# Reading a minibinder's interface with an NmrA-like protein

The surface this binder covers runs from a glycine-rich loop and its charged neighbors to a broad patch of aromatic and aliphatic side chains. It belongs to an NmrA-like domain-containing protein from Botryosphaeriaceae.

Target sequence: MASNVTHRVGVAGGTGGLGRTIVEHIANTGRYTVYVLTRSATGVVAGRRGVEALELDYSSPSSIAERLRAENIDTVVSVIGMLSEDDHRAQLNLIEGAALSGTVTRFAPSEYGWDYEGAAKHGFPPNIPVIGAYKPATYKAETIEKLRSYSKNTDTSTSTTTTTNDNDDNDNDENTPTPTPTTTTTTTNKLTFTRFISGLLMDFFGHPHEPVNGFPVVVALDVENARAAIPGTGNANVAMTHSSDIGAFVARMLALESGRWPEKCWIVGDRLTWNEALVFAERARDKMFDMKYDALTDLKAGRVTELPANRPRYALASKQMLDGLFCVWGIAFAEGWFDFPGDTITELFPDMKTTSFEKLVQRSWASKSR

The binder has 69 residues and three helices.

Starting sequence: ELSDEEKTELKELIIAALRALSEYNEDRGKKMDYDIDDINEDMTLEELLEIYKKHVNDDFLFYFFFSIF

The two are predicted to dock like this:
Amino acid sequence: MASNVTHRVGVAGGTGGLGRTIVEHIANTGRYTVYVLTRSATGVVAGRRGVEALELDYSSPSSIAERLRAENIDTVVSVIGMLSEDDHRAQLNLIEGAALSGTVTRFAPSEYGWDYEGAAKHGFPPNIPVIGAYKPATYKAETIEKLRSYSKNTDTSTSTTTTTNDNDDNDNDENTPTPTPTTTTTTTNKLTFTRFISGLLMDFFGHPHEPVNGFPVVVALDVENARAAIPGTGNANVAMTHSSDIGAFVARMLALESGRWPEKCWIVGDRLTWNEALVFAERARDKMFDMKYDALTDLKAGRVTELPANRPRYALASKQMLDGLFCVWGIAFAEGWFDFPGDTITELFPDMKTTSFEKLVQRSWASKSR
Amino acid sequence: ELSDEEKTELKELIIAALRALSEYNEDRGKKMDYDIDDINEDMTLEELLEIYKKHVNDDFLFYFFFSIF
Repeated sequence: MASNVTHRVGVAGGTGGLGRTIVEHIANTGRYTVYVLTRSATGVVAGRRGVEALELDYSSPSSIAERLRAENIDTVVSVIGMLSEDDHRAQLNLIEGAALSGTVTRFAPSEYGWDYEGAAKHGFPPNIPVIGAYKPATYKAETIEKLRSYSKNTDTSTSTTTTTNDNDDNDNDENTPTPTPTTTTTTTNKLTFTRFISGLLMDFFGHPHEPVNGFPVVVALDVENARAAIPGTGNANVAMTHSSDIGAFVARMLALESGRWPEKCWIVGDRLTWNEALVFAERARDKMFDMKYDALTDLKAGRVTELPANRPRYALASKQMLDGLFCVWGIAFAEGWFDFPGDTITELFPDMKTTSFEKLVQRSWASKSR
Repeated sequence: ELSDEEKTELKELIIAALRALSEYNEDRGKKMDYDIDDINEDMTLEELLEIYKKHVNDDFLFYFFFSIF
């Protein structure tokens, strides 16, 4: 019988970046067996008690279902980077395999940004010159539609055993009497899902003095160079969450019964405006920043103020491409797509302490005041 | 042209990118022709750039930047 609480959790995309942080926080509870869902088990989990590699063929939902069932995995958390159509297909196949497994009842898709479904319904993000359409947002919105199809089936799911009441005429040649009941692996189980909507990764503002899991990004505030390029008026709230708090939140969610998982988790480590964040960064550096506002109309035209910390990144990708990406984020901030309508940490775990932006920049930058 | 400080940061960025790519491709079962344990700040910028240019293209990096929210 499918578990009502988590015991055995699969994490896709768990080998690095935010996924590794999530795996670590789950494993540190000591309460779960964690399966890192990967195409290759080589070297992934050496020496970590309670963490196993599980090799999957992401091209085959039926193969995924068999592997998840064999390990009795009841919960899947996806942190697959949505970099390409192949990544999108891999996650869609993972969802289908989870639904077919008969053991997975809880799924969290790869999100960890803004509300991609809500934004898509309002035409965000717009096309931006040079980069055009921002396809990862489309992939994430389509993932939610796939999950909803299995959530509806959860309300009507039945045993996978098909009993035929149709009487075949017994003239058939193979001398098969009545058709035997067919057990199909295509019958879906009940699959609830939760969207982890975590806002802006706060870790970026501690770089390089604190680690970032993945590639470090500089947006809005260049703390090292005391420069700011604030999108819009700077008065829209921005939810910012440290990766460790995301991991802690996910780990706490696993202890809840599946019926207590809300569809959306608004993970708010801190909520502040860019104008407020600027003051905290200036205080941490003991220095006024040289700052400009990037008007929303300029951002939509593909224009953004250069931050000096980004100059080395032009050796890695063209300035025109990076400016387009920064404009998408700037529009998201200015139009309030990081201004979340809820605070699921406070609602579910009011005793949970989180890292504030002020604390992060103070501890990261205090020795850099000169 | 980049300052000495910017060159140092670029090395760190390339190391971060190559680590992330290795982890991304490990998850997908794709073998890299570099050993991530050998990628570090003791390498020259020219060595790191050579490896980076060989393995990373603009399309990958474009979506890679956005997937690390």

Nothing here is measured: the structures and all changes in binding come from computation. Each mutant is built on the running best, initially the starting design, and compared with it.

## Y24F

What does removing a hydroxyl with Y24F do? Predicted affinity is far lower. Binder Tyr24, in helix 1, rests against target Leu83 and hydrogen-bonds to target Asp87. Phenylalanine keeps no lasting contact, and the binder shifts, suggesting that the hydroxyl helps hold it in position.

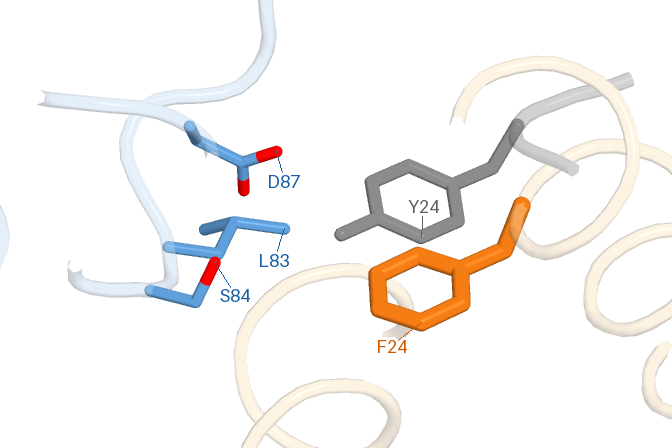
Y24F, with the old side chain in gray, the new one in orange, and target Leu83, Ser84 and Asp87 in blue. Dashes in these pictures mark polar contacts in a single prediction; a bond that most other predictions lack is treated as absent in the text.

## Y24K + Y52N + F60Y

How does Y24K + Y52N + F60Y fare? It comes out far behind in the prediction. Beforehand, binder Tyr24 bonds to target Asp87, binder Tyr52 bonds to the backbone of target Leu316, and binder Phe60 meets target Leu83. The mutant cannot be placed reliably, so losing those tyrosines is only a plausible cause.

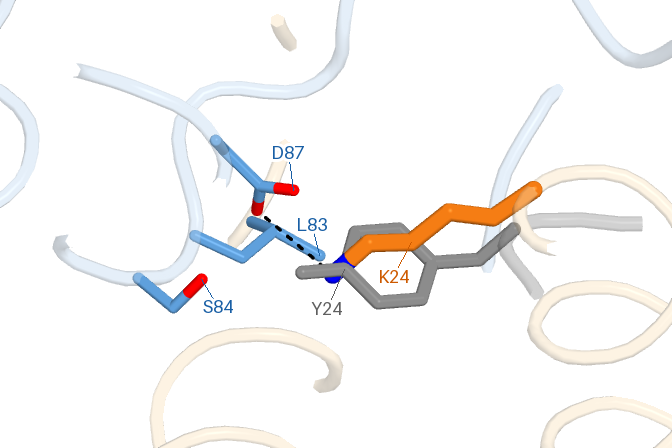
Y24K beside target Leu83, Ser84 and Asp87.

## L49M + I68G

What follows from L49M + I68G? This mutant is predicted to bind better and becomes the running best. In binder helix 2, Met49 reaches target Leu316, whereas leucine has no steady partner. In the binder's tail, Gly68 gives up isoleucine's faint contact with target Leu201 and Phe204. Methionine's reach or glycine's flexibility could explain the gain.

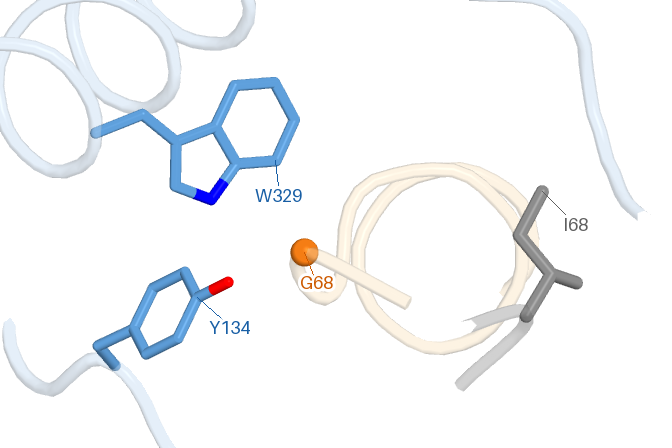
I68G near target Tyr134 and Trp329, with the old binder overlaid on the new pose.

## Y52T + S67L + G68I

Does Y52T + S67L + G68I help or hurt? It is expected to hurt greatly. Binder Leu67 gains contact with target Gly214 and Phe215, and binder Ile68 with target Leu200, Phe204 and Trp329. However, binder Thr52 loses tyrosine's hydrogen bond to target Leu316 and only grazes that residue. The added packing may fail to repay this loss, or may itself strain the tail.

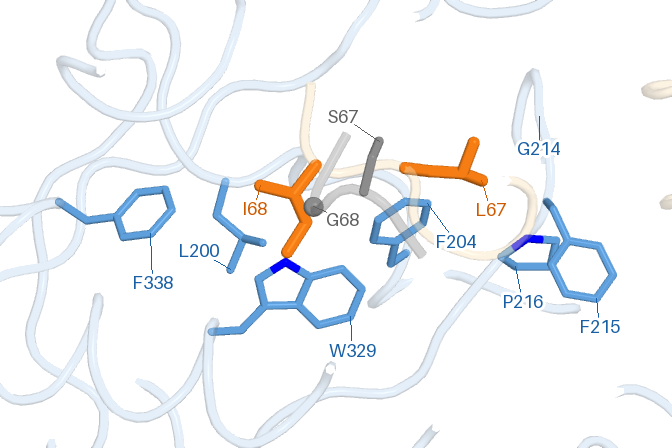
G68I and S67L among target Leu200, Phe204, Gly214, Phe215 and Trp329.

## E23D

What happens when E23D shortens an acid in helix 1? Predicted affinity hardly moves, and the running best keeps Glu23. Both acids form a salt bridge with target Arg20, and aspartate also touches target Gly16. The bridge appears to tolerate either length.

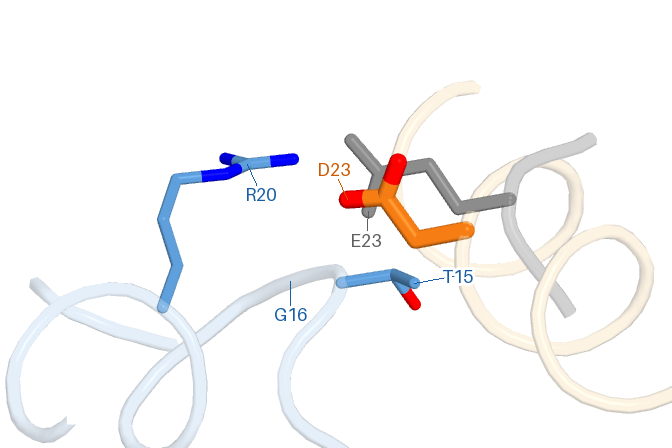
E23D with target Thr15, Gly16 and Arg20.

## F66I

What is the effect of F66I in helix 3? The substitution is predicted to be helpful and is carried forward. In the preceding design, binder Phe66 only brushes target Tyr134 and Trp329. Isoleucine settles against both, and against target Pro136. A compact, branched side chain probably fits between these rings more easily.

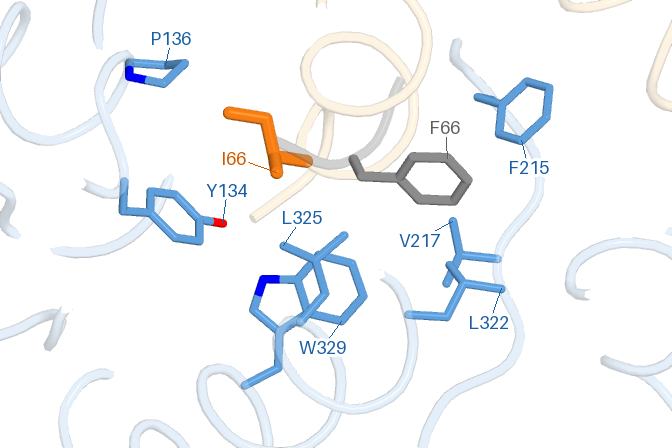
F66I among target Tyr134, Pro136, Leu325 and Trp329.

## E6K + A17G

Where does E6K + A17G land? It falls far behind in the prediction. Binder Glu6 forms a salt bridge with target Arg311 and leans on target Pro312, while lysine holds neither. Binder position 17 skims target Phe215 either way. Charge repulsion is one possible cause, and glycine loosening helix 1 is another.

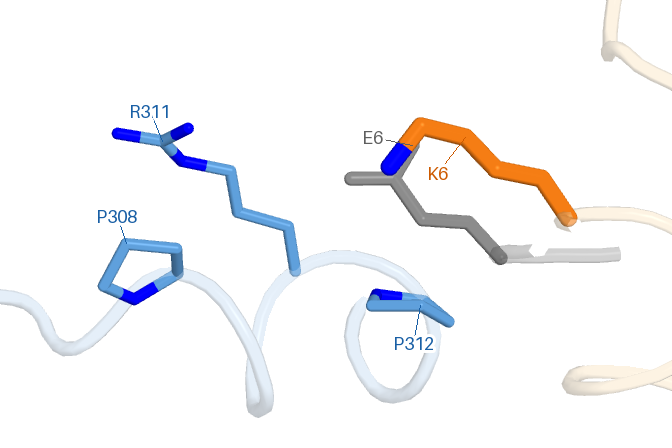
E6K near target Pro308, Arg311 and Pro312.

## I14M + E23N + F65T

How does I14M + E23N + F65T compare? It is predicted to bind much worse. Binder position 14 retains its contact with target Leu316. Binder Asn23 meets target Thr15 and Gly16 but loses the salt bridge to target Arg20. Binder Thr65 keeps target Val217 and Leu325 while giving up Phe215, Arg313, Met321 and Leu322. Both the lost charge and the reduced nonpolar surface could contribute.

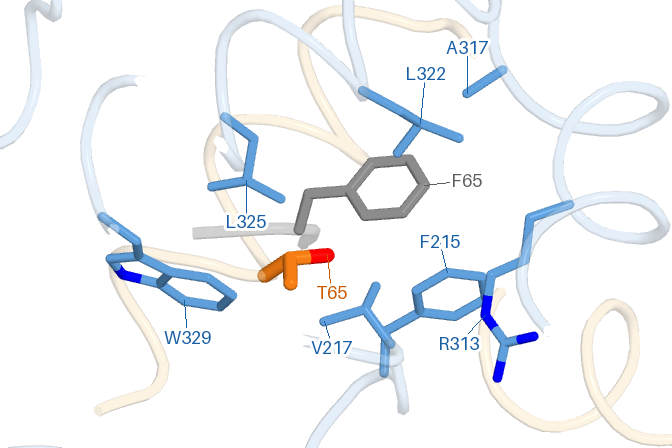
F65T amid target Phe215, Val217, Arg313, Leu322 and Leu325.

## D27E

Does lengthening an acid with D27E matter? The change is predicted to be harmless but is not kept. Binder Asp27 makes backbone hydrogen bonds with target Thr38 and Arg39, whereas glutamate touches that region only lightly. The contacts do not explain why this costs so little.

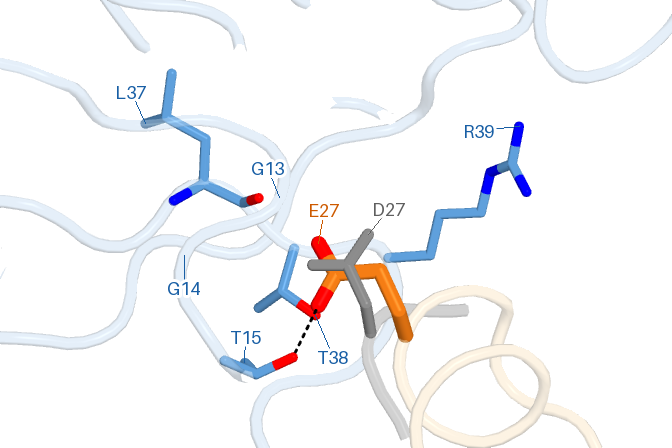
D27E beside target Gly13, Thr15, Thr38 and Arg39.

## L2Y + R28Q + F62I

What comes of L2Y + R28Q + F62I? Predicted affinity is much lower. Binder Phe62 spans target Ile128, Ile131, Tyr134, Pro136, Met321 and Leu325, of which isoleucine retains only Met321. Binder Gln28 replaces a like-charge encounter with target Arg39 by a hydrogen bond, but forfeits the salt bridge to target Asp87. Binder Tyr2 meets target Arg311 more loosely than leucine does. The missing ring is a likely contributor, though its effect is not isolated.

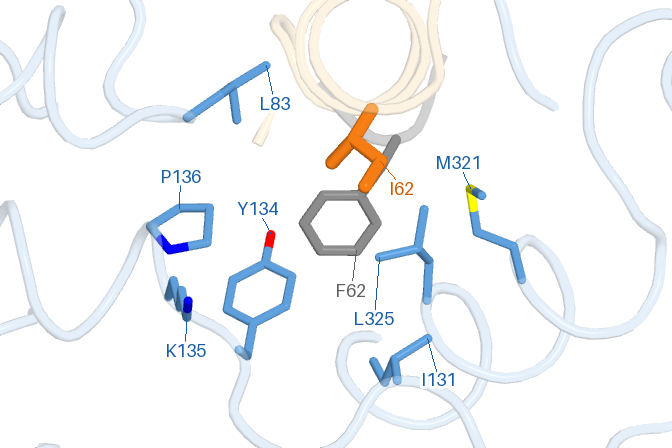
F62I with target Ile131, Tyr134, Pro136, Met321 and Leu325.

## A20L + L61I + F65I

Which way does A20L + L61I + F65I go? It comes out ahead in the prediction and becomes the running best. Binder Leu20 reaches target Gly214 and Phe215, which alanine does not. Binder Ile61 keeps target Phe215 and Ala317 but releases Leu316 and Met321. Binder Ile65 covers less than phenylalanine, yet retains target Phe215 and Leu322 and adds Trp329.

Set beside the threonine mutant, this suggests that position 65 needs nonpolar character more than a ring, although both results involve other substitutions.

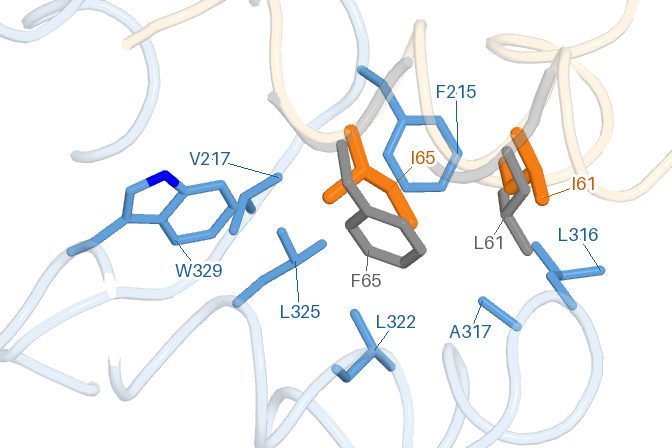
F65I and L61I among target Phe215, Ala317, Leu322 and Trp329.

## E6K + E23T + R28W

What does E6K + E23T + R28W do? The combination is predicted to be very harmful. Binder Lys6 loses contact with target Pro312, and binder Thr23 loses the salt bridge to target Arg20. Binder Trp28 spreads over target Gly13, Arg39, Tyr58 and Ile80, with a hydrogen bond replacing arginine's salt bridge to target Asp87. The whole binder shifts, so the tryptophan's broad contact may come at the expense of fit elsewhere.

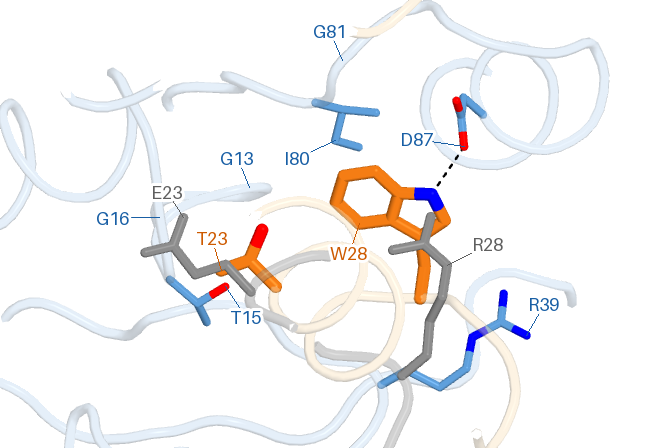
R28W and E23T near target Thr15, Gly16, Arg39, Ile80 and Asp87.

## D58E

How does the design respond to D58E? The prediction is essentially level, so binder Asp58 stays. Neither acid holds a contact with the target in this design, which probably explains the indifference.

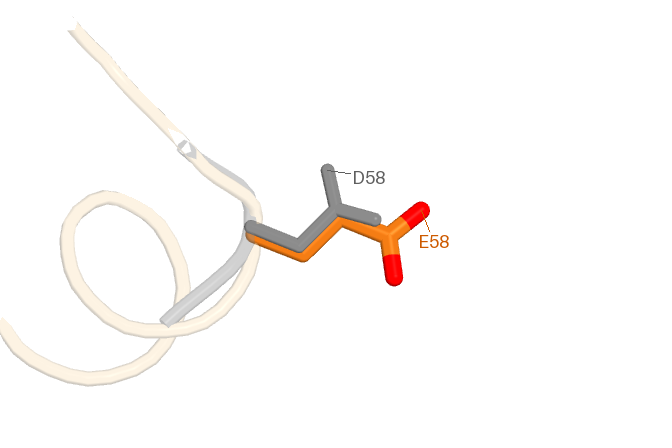
D58E, with no target residue near enough to draw.

## L2Y

What does L2Y do on its own? It is predicted to bind about as well, and the running best is unchanged. Binder Leu2 now has no stable partner, while tyrosine bonds to the backbone of target Arg311 and lies against Pro312 and Ala315. These contacts bring no evident gain. The result hints that L2Y is not the main liability in L2Y + R28Q + F62I.

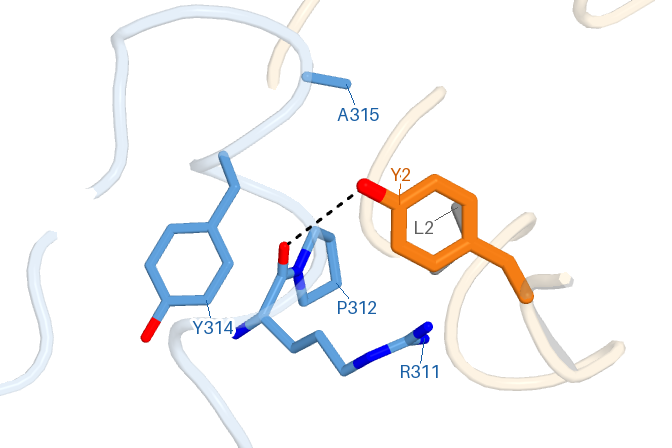
L2Y beside target Arg311, Pro312, Tyr314 and Ala315.

## What this target wants

The overall best carries A20L + L49M + L61I + F65I + F66I + I68G and is predicted to bind far better than the start.

Final sequence: ELSDEEKTELKELIIAALRLLSEYNEDRGKKMDYDIDDINEDMTLEELMEIYKKHVNDDFIFYFIISGF

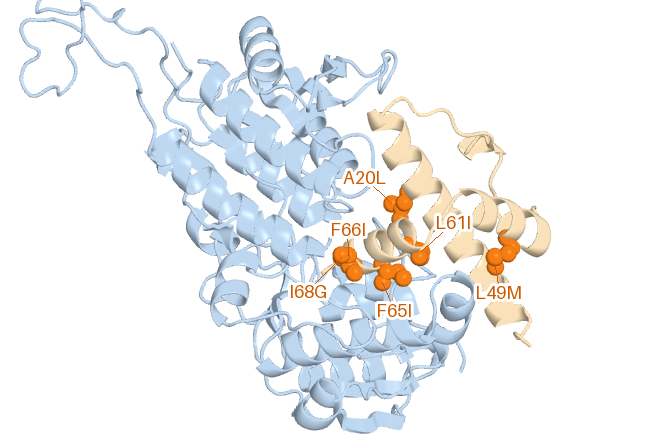
The final complex, with the target in pale blue, the binder in pale orange, and side chains that differ from the start as orange spheres.

The predictions favor a nonpolar helix 3 with side chains sized to each site: a broad ring at binder position 62, and compact aliphatic residues at 61, 65 and 66 facing the patch around target Phe215 and Trp329. Of these, only Ile66 shows its benefit in isolation. The favored design also places binder Leu13 and Leu20 against target Phe215, surrounds target Leu316 with binder Leu10, Ile14, Met49 and Tyr52, and has glycine at binder position 68.

Among polar contacts, the predictions most clearly favor binder Tyr24 bonding to target Asp87. Evidence from combined substitutions also supports keeping the binder's Tyr52, Glu6 and Arg28, along with an acid at position 23 facing target Arg20.

They argue against removing the binder's Tyr24 hydroxyl and, less certainly, against lysine at 6, a smaller residue at 62 or a polar one at 65. Extra contacts alone do not reliably raise predicted affinity, especially when existing hydrogen bonds or salt bridges are lost in the exchange.